The target was bacterial N5-carboxyaminoimidazole ribonucleotide mutase, an enzyme of purine biosynthesis. The site combined a largely nonpolar helical surface with flanking, more polar loops, and the binder was a 71-residue miniprotein that met it mainly through two helices. No experimental measurements were used, and all structures and binding effects are computational predictions.

Target sequence: MKIQFLLGSKTDLDFTKKITQHLDEWGIDYQIKVASAHKVPELVYNIVTQNNKDIENLVYITLAGRSNGLSGVVAANSIHPVIACPPHSDKSDFMVNINSTLQMPSDTPVLTVIDPQNAAMAAIRILALRDQDLQHKVTAHIQKIKQSFN

Starting binder sequence: SEELKRVIRFYALAVRRYVKDGKEDFGFELLREFYSSFKEEGLLTPEIEEFFADTFKKNAPDLYEKFLKSQ

The predicted pose of the binder on its target:
Amino acid sequence: MKIQFLLGSKTDLDFTKKITQHLDEWGIDYQIKVASAHKVPELVYNIVTQNNKDIENLVYITLAGRSNGLSGVVAANSIHPVIACPPHSDKSDFMVNINSTLQMPSDTPVLTVIDPQNAAMAAIRILALRDQDLQHKVTAHIQKIKQSFN
Amino acid sequence: SEELKRVIRFYALAVRRYVKDGKEDFGFELLREFYSSFKEEGLLTPEIEEFFADTFKKNAPDLYEKFLKSQ
């Protein structure tokens, strides 16, 4: 099982750490690729087509701004689920980034998760549908939360 | 090359879906970003440029016409 990060820009790496710190705590394998219109236009194609062929249990987490064409391209071509976690800061562009993830056309399914910890947890829960050990860890985590209210 | 043609079709699929659903502004930005990537990497040989044009004329003709006018 694997989480594939695709970033619209290398400036999204710092926001990505807010997600990956939780994956590290859970021992989840992930790969990070910057997939904006840089020097390797075939990169997204190669990653998606290879993952479709080689990996059964995978979740994409995409981080892209404004137009979010990255999430749309991945979701249009992937057999695996896509979670968009739009990067955000103190700047007012946050709502534009969120809206771009919500404007996906039909047959381009993208799941939007705003909170970076919840993006990690959503991906983990999807992966856990096919991994009993991970499902037990999810159950234990929920139980810990319930106990903390005592 | 045939790989570059596959890449073009891969992106054209997404652009077409945006256009079909009335999301032309998002489709346009995707097309523009993708074209710029090919141009900056020197991948637009005459063969590839013709295939790019043919593919996007077929999948998003009005959007591609708007793109050409913006160049």

Substitutions always refer to the binder. Each variant was made from, and compared with, the reference: the best design up to that point, initially the starting binder.

## Variant 1: R17D

R17, in helix 1, hydrogen-bonded to the backbone of target A76 and D107 and packed against both and P105. Predicted binding of the R17D variant was far weaker than that of the reference. No reliable pose emerged, plausibly because the short aspartate could not donate those bonds and brought negative charge near target D107.

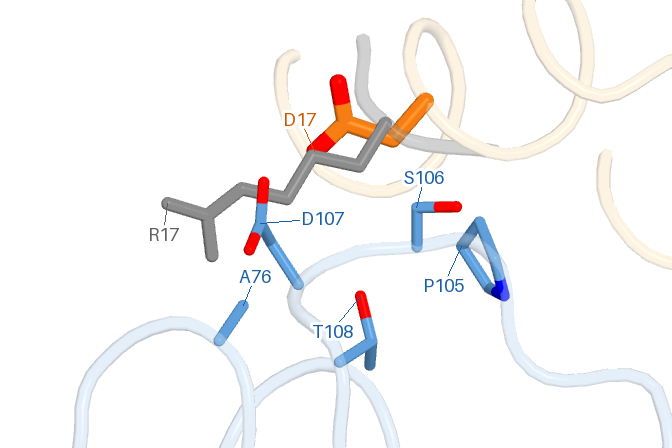
R17D near target A76, P105 and D107, with the old side chain gray, the new one orange and target residues blue. Dashes in these pictures mark polar contacts in a single prediction; some don't hold up in repeat predictions, and the text doesn't count them.

## Variant 2: E3N, R6K, A14Y

In helix 1, E3 grazed target N46, R6 lay against Y45 and A14 against V73. Together, the substitutions reduced predicted affinity. N3 only brushed target E42, K6 made no stable contact, and Y14 reached G69, G72, V73 and P105. The pose shifted and binder F10 lost target V44 and V48, perhaps to accommodate the tyrosine.

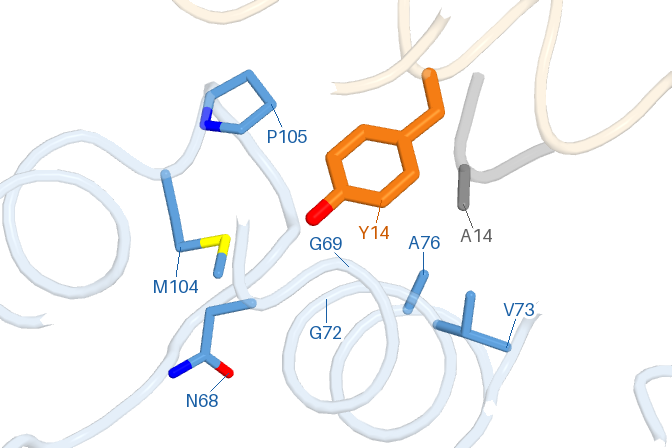
A14Y near target G69, G72, V73 and P105.

## Variant 3: F10W, A14H, E41Q

F10, in helix 1, packed on target V44, Y45, V48, V73 and N77, and A14 on V73; E41, in helix 2, touched target K39 and P41. With these substitutions, modelled binding was essentially unaffected. W10 added target T49, H14 added G72, P105 and T108, and Q41 bonded to the H38 and K39 backbone. Binder R17 lost target A76, possibly offsetting these gains.

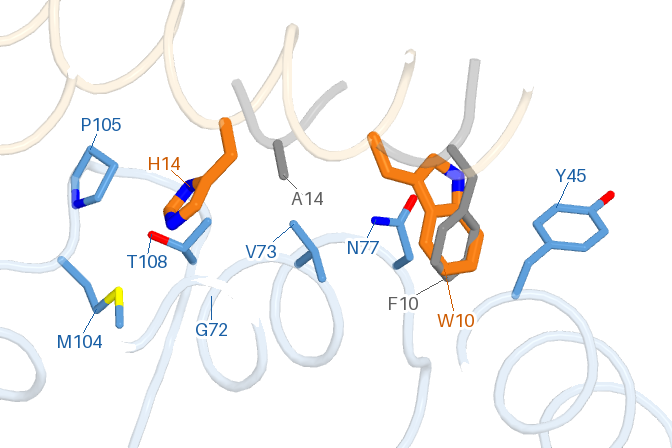
F10W and A14H near target Y45, V73, N77 and P105.

## Variant 4: V7F

V7, in helix 1, packed on target E42 and Y45. The V7F variant was predicted to bind much worse. It had no dependable pose, suggesting that the ring was too large for this space.

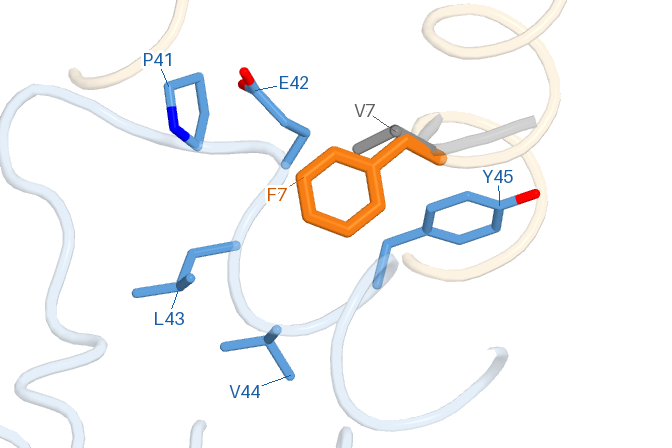
V7F overlaid on the reference pose, near target P41, E42 and Y45.

## Variant 5: A14E, L30I, E41D

A14 touched target V73, L30 in helix 2 touched G69 and V73, and E41 touched K39 and P41. With the three substitutions in place, computed binding fell. E14 remained on target V73, I30 kept only G69, and D41 bonded to H38. The pose moved, separating binder R6 and V7 from target Y45. A carboxylate against nonpolar V73 may have contributed.

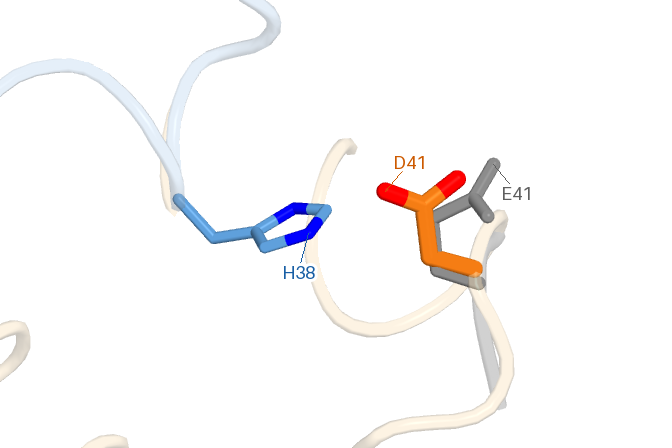
E41D near target H38, with the old binder overlaid on the new pose.

## Variant 6: V7M

V7 again started against target E42 and Y45. The V7M variant showed weaker predicted binding than the reference. Methionine kept both contacts and added target P41, but binder S37 and L43 lost their packing. As with phenylalanine, a longer side chain seemed to fit poorly.

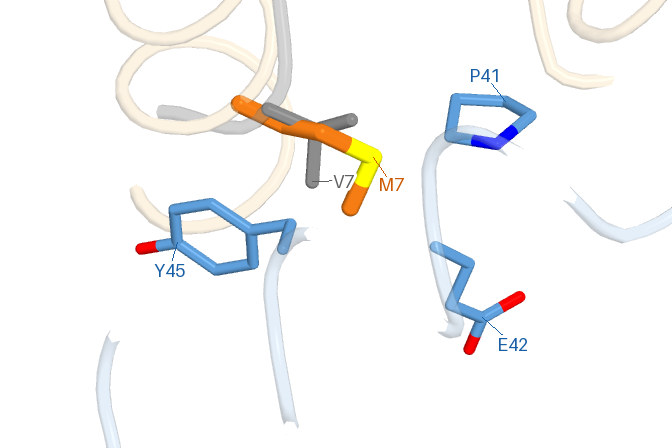
V7M near target P41, E42 and Y45.

## Variant 7: L13N

L13, in helix 1, made only glancing contact with target A76 and N77. The L13N substitution enhanced predicted affinity and was carried into the reference. N13 hydrogen-bonded to target N77, so an amide probably suited this polar neighbour better than leucine had.

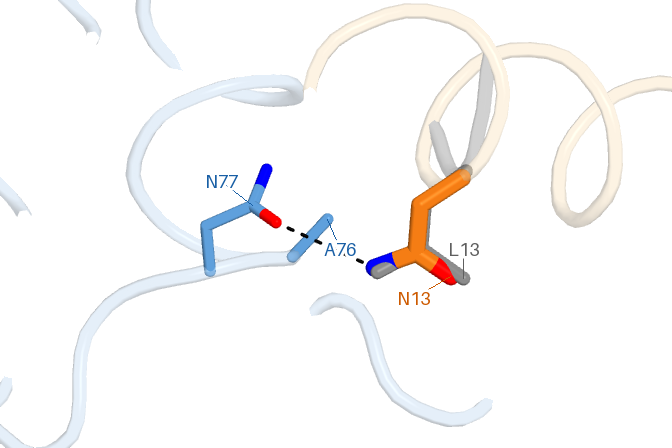
L13N near target A76 and N77.

## Variant 8: R6K, R17P, E41K

R6 packed on and bonded to target Y45, R17 bridged A76 and D107, and E41 touched K39. Modelled binding suffered with this combination. K41 formed a salt bridge with target E42, but K6 lost its hydrogen bond and P17 touched only P105. Proline cannot donate hydrogen bonds and disturbs helices, making it a likely contributor.

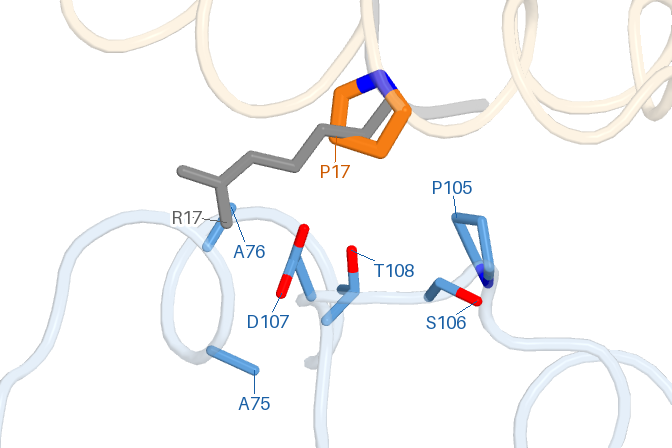
R17P near target A76, P105 and D107.

## Variant 9: Y11F, R17H, F26H

Y11, in helix 1, touched target V73; R17 held its backbone bonds; and F26, in helix 2, packed on target S67, S100 and Q103. The variant was predicted to bind far worse. F11 added target P41, but H17 packed on P105, D107 and T108 without hydrogen bonds, and H26 scarcely reached the target. Either loss could have mattered.

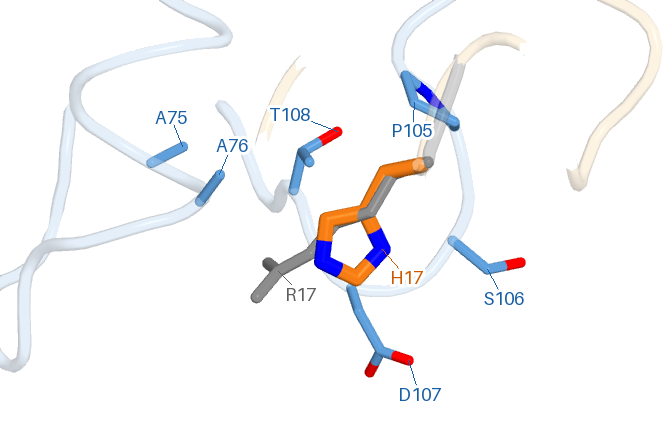
R17H near target A76, P105, D107 and T108.

## Variant 10: E3Q, R17K, Y18Q

E3 grazed target E42 and N46, R17 bonded to A76 and D107, and Y18, in helix 1, rested on P105. With these substitutions in place, predicted binding fell sharply. No credible pose was obtained. Retaining positive charge at position 17 was insufficient here, although the simultaneous loss of the Y18 ring could have been responsible.

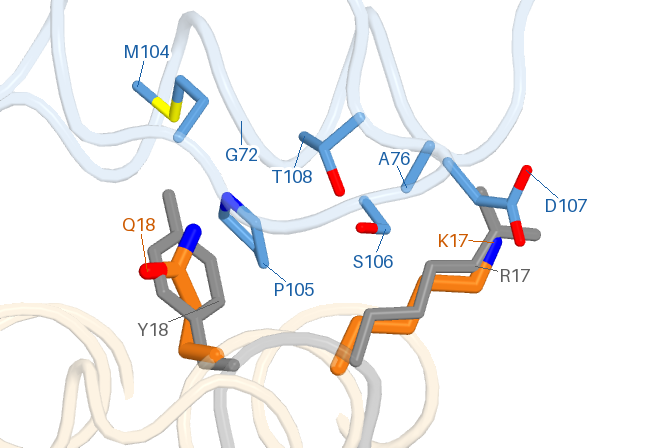
R17K and Y18Q near target A76, P105 and D107.

## Variant 11: Y18H

The only packing partner of Y18 was target P105. Computed binding of the Y18H variant was far weaker than that of the reference. This single change left no convincing pose. Aromatic rings stack well on proline, and the smaller, more polar imidazole was apparently an inadequate replacement.

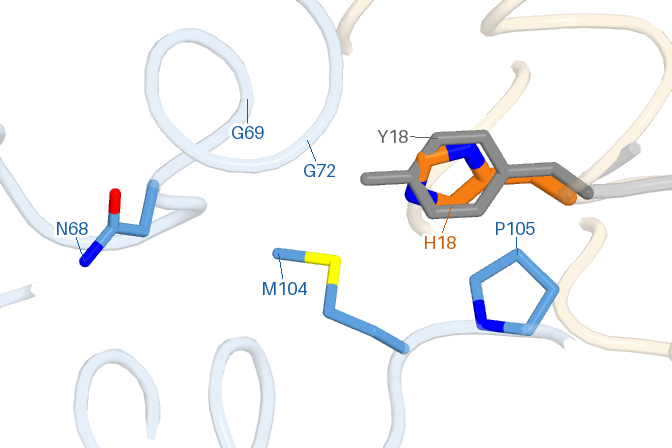
Y18H near target G72, M104 and P105.

## Variant 12: F26H, L43E

F26 lay on target S67, S100 and Q103, and the binder's loop residue L43 on P41. The pair of substitutions reduced modelled affinity. H26 kept only target Q103, E43 had no lasting contact, and binder F38 lost target P41. Reduced nonpolar packing at either position could explain the result.

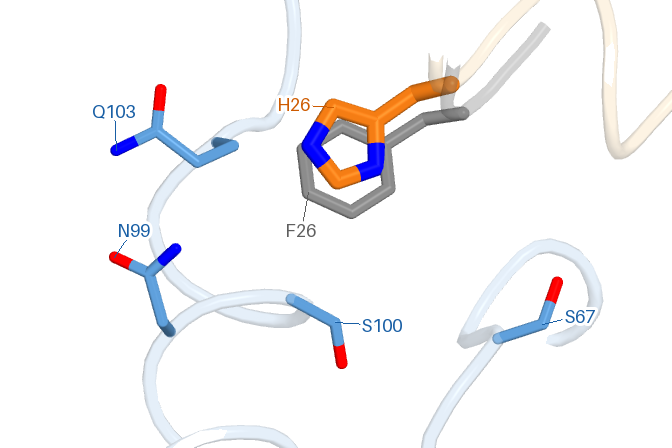
F26H near target S67, S100 and Q103.

## Variant 13: K20R, A60V

Neither K20, in helix 1, nor A60, in a loop, contacted the target consistently. With both replaced, predicted binding improved, and the variant became the reference. R20 bonded to the backbone of target S106 and formed a salt bridge with D107, although binder N13 lost its bond to target N77. V60 made no stable contact, so the arginine was the likelier, though untested, cause.

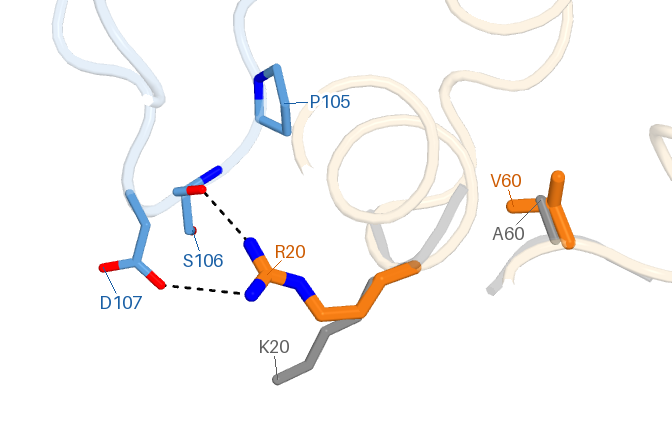
K20R and A60V, with target P105, S106 and D107.

## Variant 14: F38E

F38, in helix 2, packed on target P41. The F38E variant was predicted to bind about equally well. E38 still touched target P41 but approached the like-charged E42. New bonds from binder N13 to target A76 and N77 may have compensated.

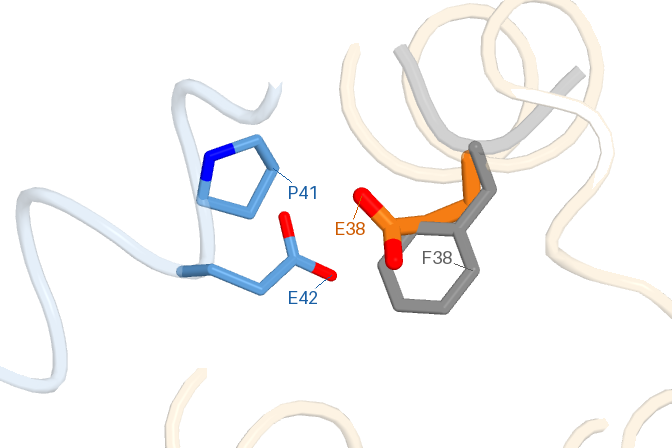
F38E near target P41 and E42.

## Variant 15: F10E, R17Y, Y18S

F10 covered the nonpolar patch around target V73, R17 bonded to A76 and D107, and Y18 lay on P105. With all three replaced, computed binding dropped steeply. No reliable pose remained, probably because charge entered a nonpolar patch while both the arginine bonds and the ring on target P105 were removed.

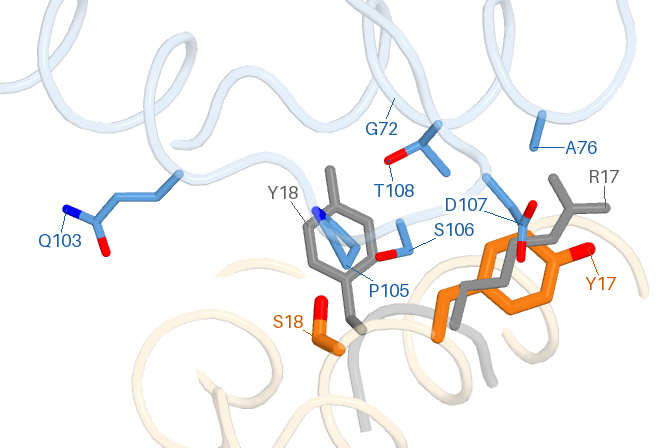
R17Y and Y18S near target A76, P105 and D107.

## Variant 16: L30I, R32Q, L43Y

L30 packed on target G69 and V73, R32 in helix 2 had no stable contact, and L43 touched target P41. Predicted binding of this variant was stronger, and it became the reference. I30 kept the leucine's contacts, and Q32 remained unengaged. Y43 packed on target P41 and E42 and hydrogen-bonded to E42, a plausible source of the gain, though not tested alone.

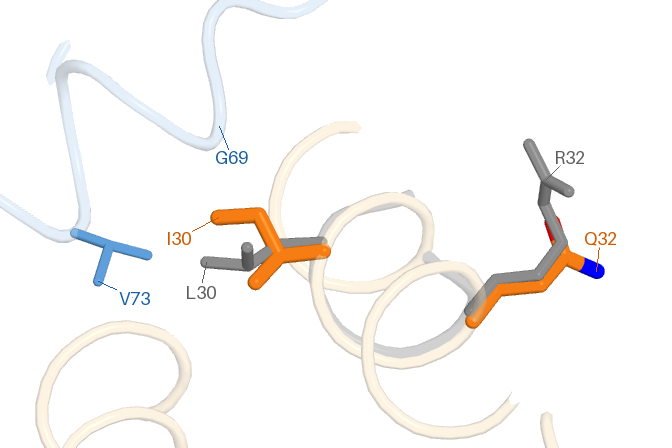
L30I and R32Q, with target G69 and V73.

## Variant 17: R9E, R17N, S37A

R9, in helix 1, had no consistent contact, and R17 bonded to target A76 and D107. S37, in helix 2, bonded to the backbone of target A37 and packed on it, H38 and P41. The substitutions were neutral with respect to predicted affinity. E9 stayed unengaged, and the new alanine kept only target H38 and P41. N17 touched target P105 and bonded to T108 and the D107 backbone, suggesting that an amide could stand in for arginine in this background.

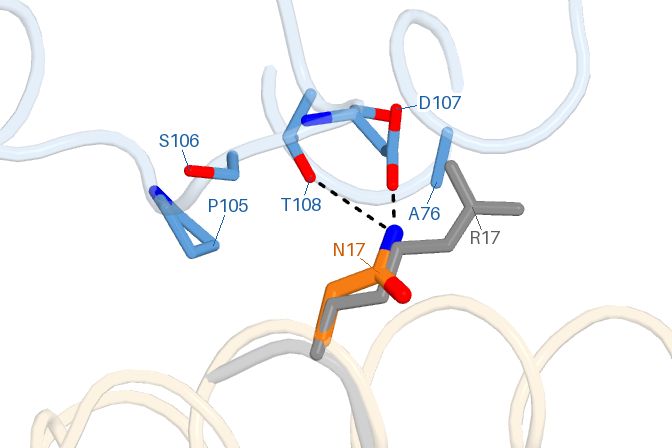
R17N near target P105, D107 and T108.

## Variant 18: S1D, V7I

S1, at the binder's N terminus, had no stable contact, while V7 packed on target E42 and Y45. Modelled binding was essentially unaffected by the two changes. D1 remained free, and I7 added target P41. Isoleucine, branched like valine and only slightly larger, apparently fitted where methionine and phenylalanine had not.

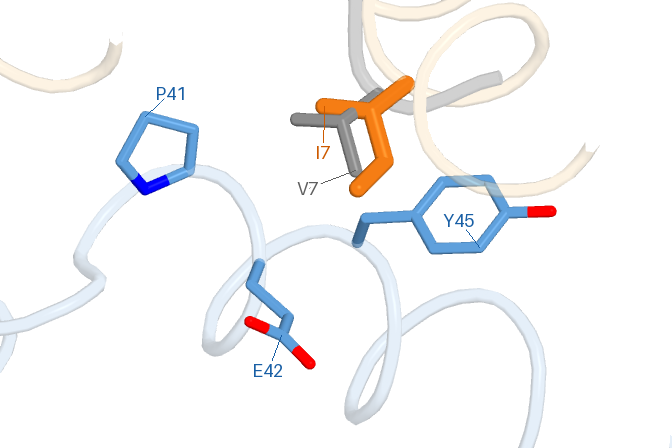
V7I near target P41, E42 and Y45.

## Variant 19: V7I, R17N

V7 lay on target E42 and Y45, and R17 bridged A76 and D107. The double variant was predicted to bind about as well as the reference. I7 kept the valine's contacts, and N17 again bonded to target T108 and the D107 backbone. Binder N13 gained a bond to the backbone of target A76, perhaps replacing the arginine's.

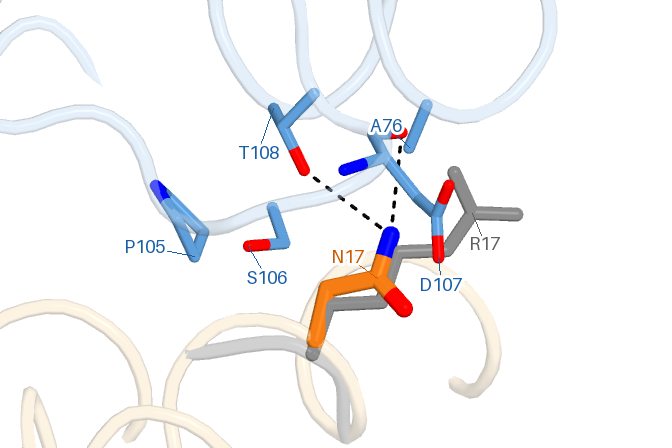
R17N beside target A76, P105, D107 and T108.

## Final design and site preferences

The best design was variant 16, carrying L13N, K20R, L30I, R32Q, L43Y and A60V. Its interface was modelled with confidence, and its predicted binding was far stronger than that of the starting binder.

Final binder sequence: SEELKRVIRFYANAVRRYVRDGKEDFGFEILQEFYSSFKEEGYLTPEIEEFFADTFKKNVPDLYEKFLKSQ

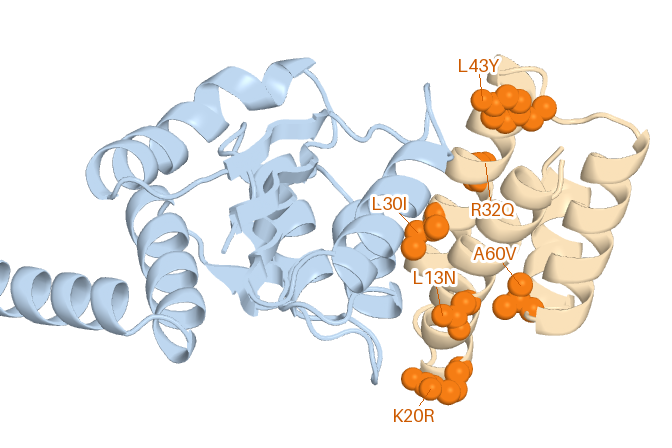
The final complex, with the target pale blue, the binder pale orange and side chains that differ from the start as orange spheres.

At the centre of the site, the predictions favored a large aromatic at binder position 10, against target V44, Y45, V48 and V73. Around it they favored compact nonpolar residues: valine or isoleucine at 7, alanine at 14, and leucine or isoleucine at 30. Histidine at 14 was tolerated in one combination. Asparagine at 13 was preferred to leucine beside target N77, although its hydrogen bond was absent from the final model.

Along the target loop from P105 to T108, the predictions favored tyrosine at binder position 18 and a residue at 17 able to bond to the D107 backbone, either arginine or, in the later background, asparagine. Arginine at 20, paired with target D107, and tyrosine at 43, against target P41 and E42, each accompanied a predicted gain, though neither was isolated.

The clearest changes to avoid were phenylalanine or methionine at 7, aspartate at 17 and histidine at 18, each of which weakened predicted binding on its own. Histidine at 26, tyrosine or glutamate at 14, and glutamate at 10 or 43 appeared only in unfavorable combinations, so the evidence against them was less direct.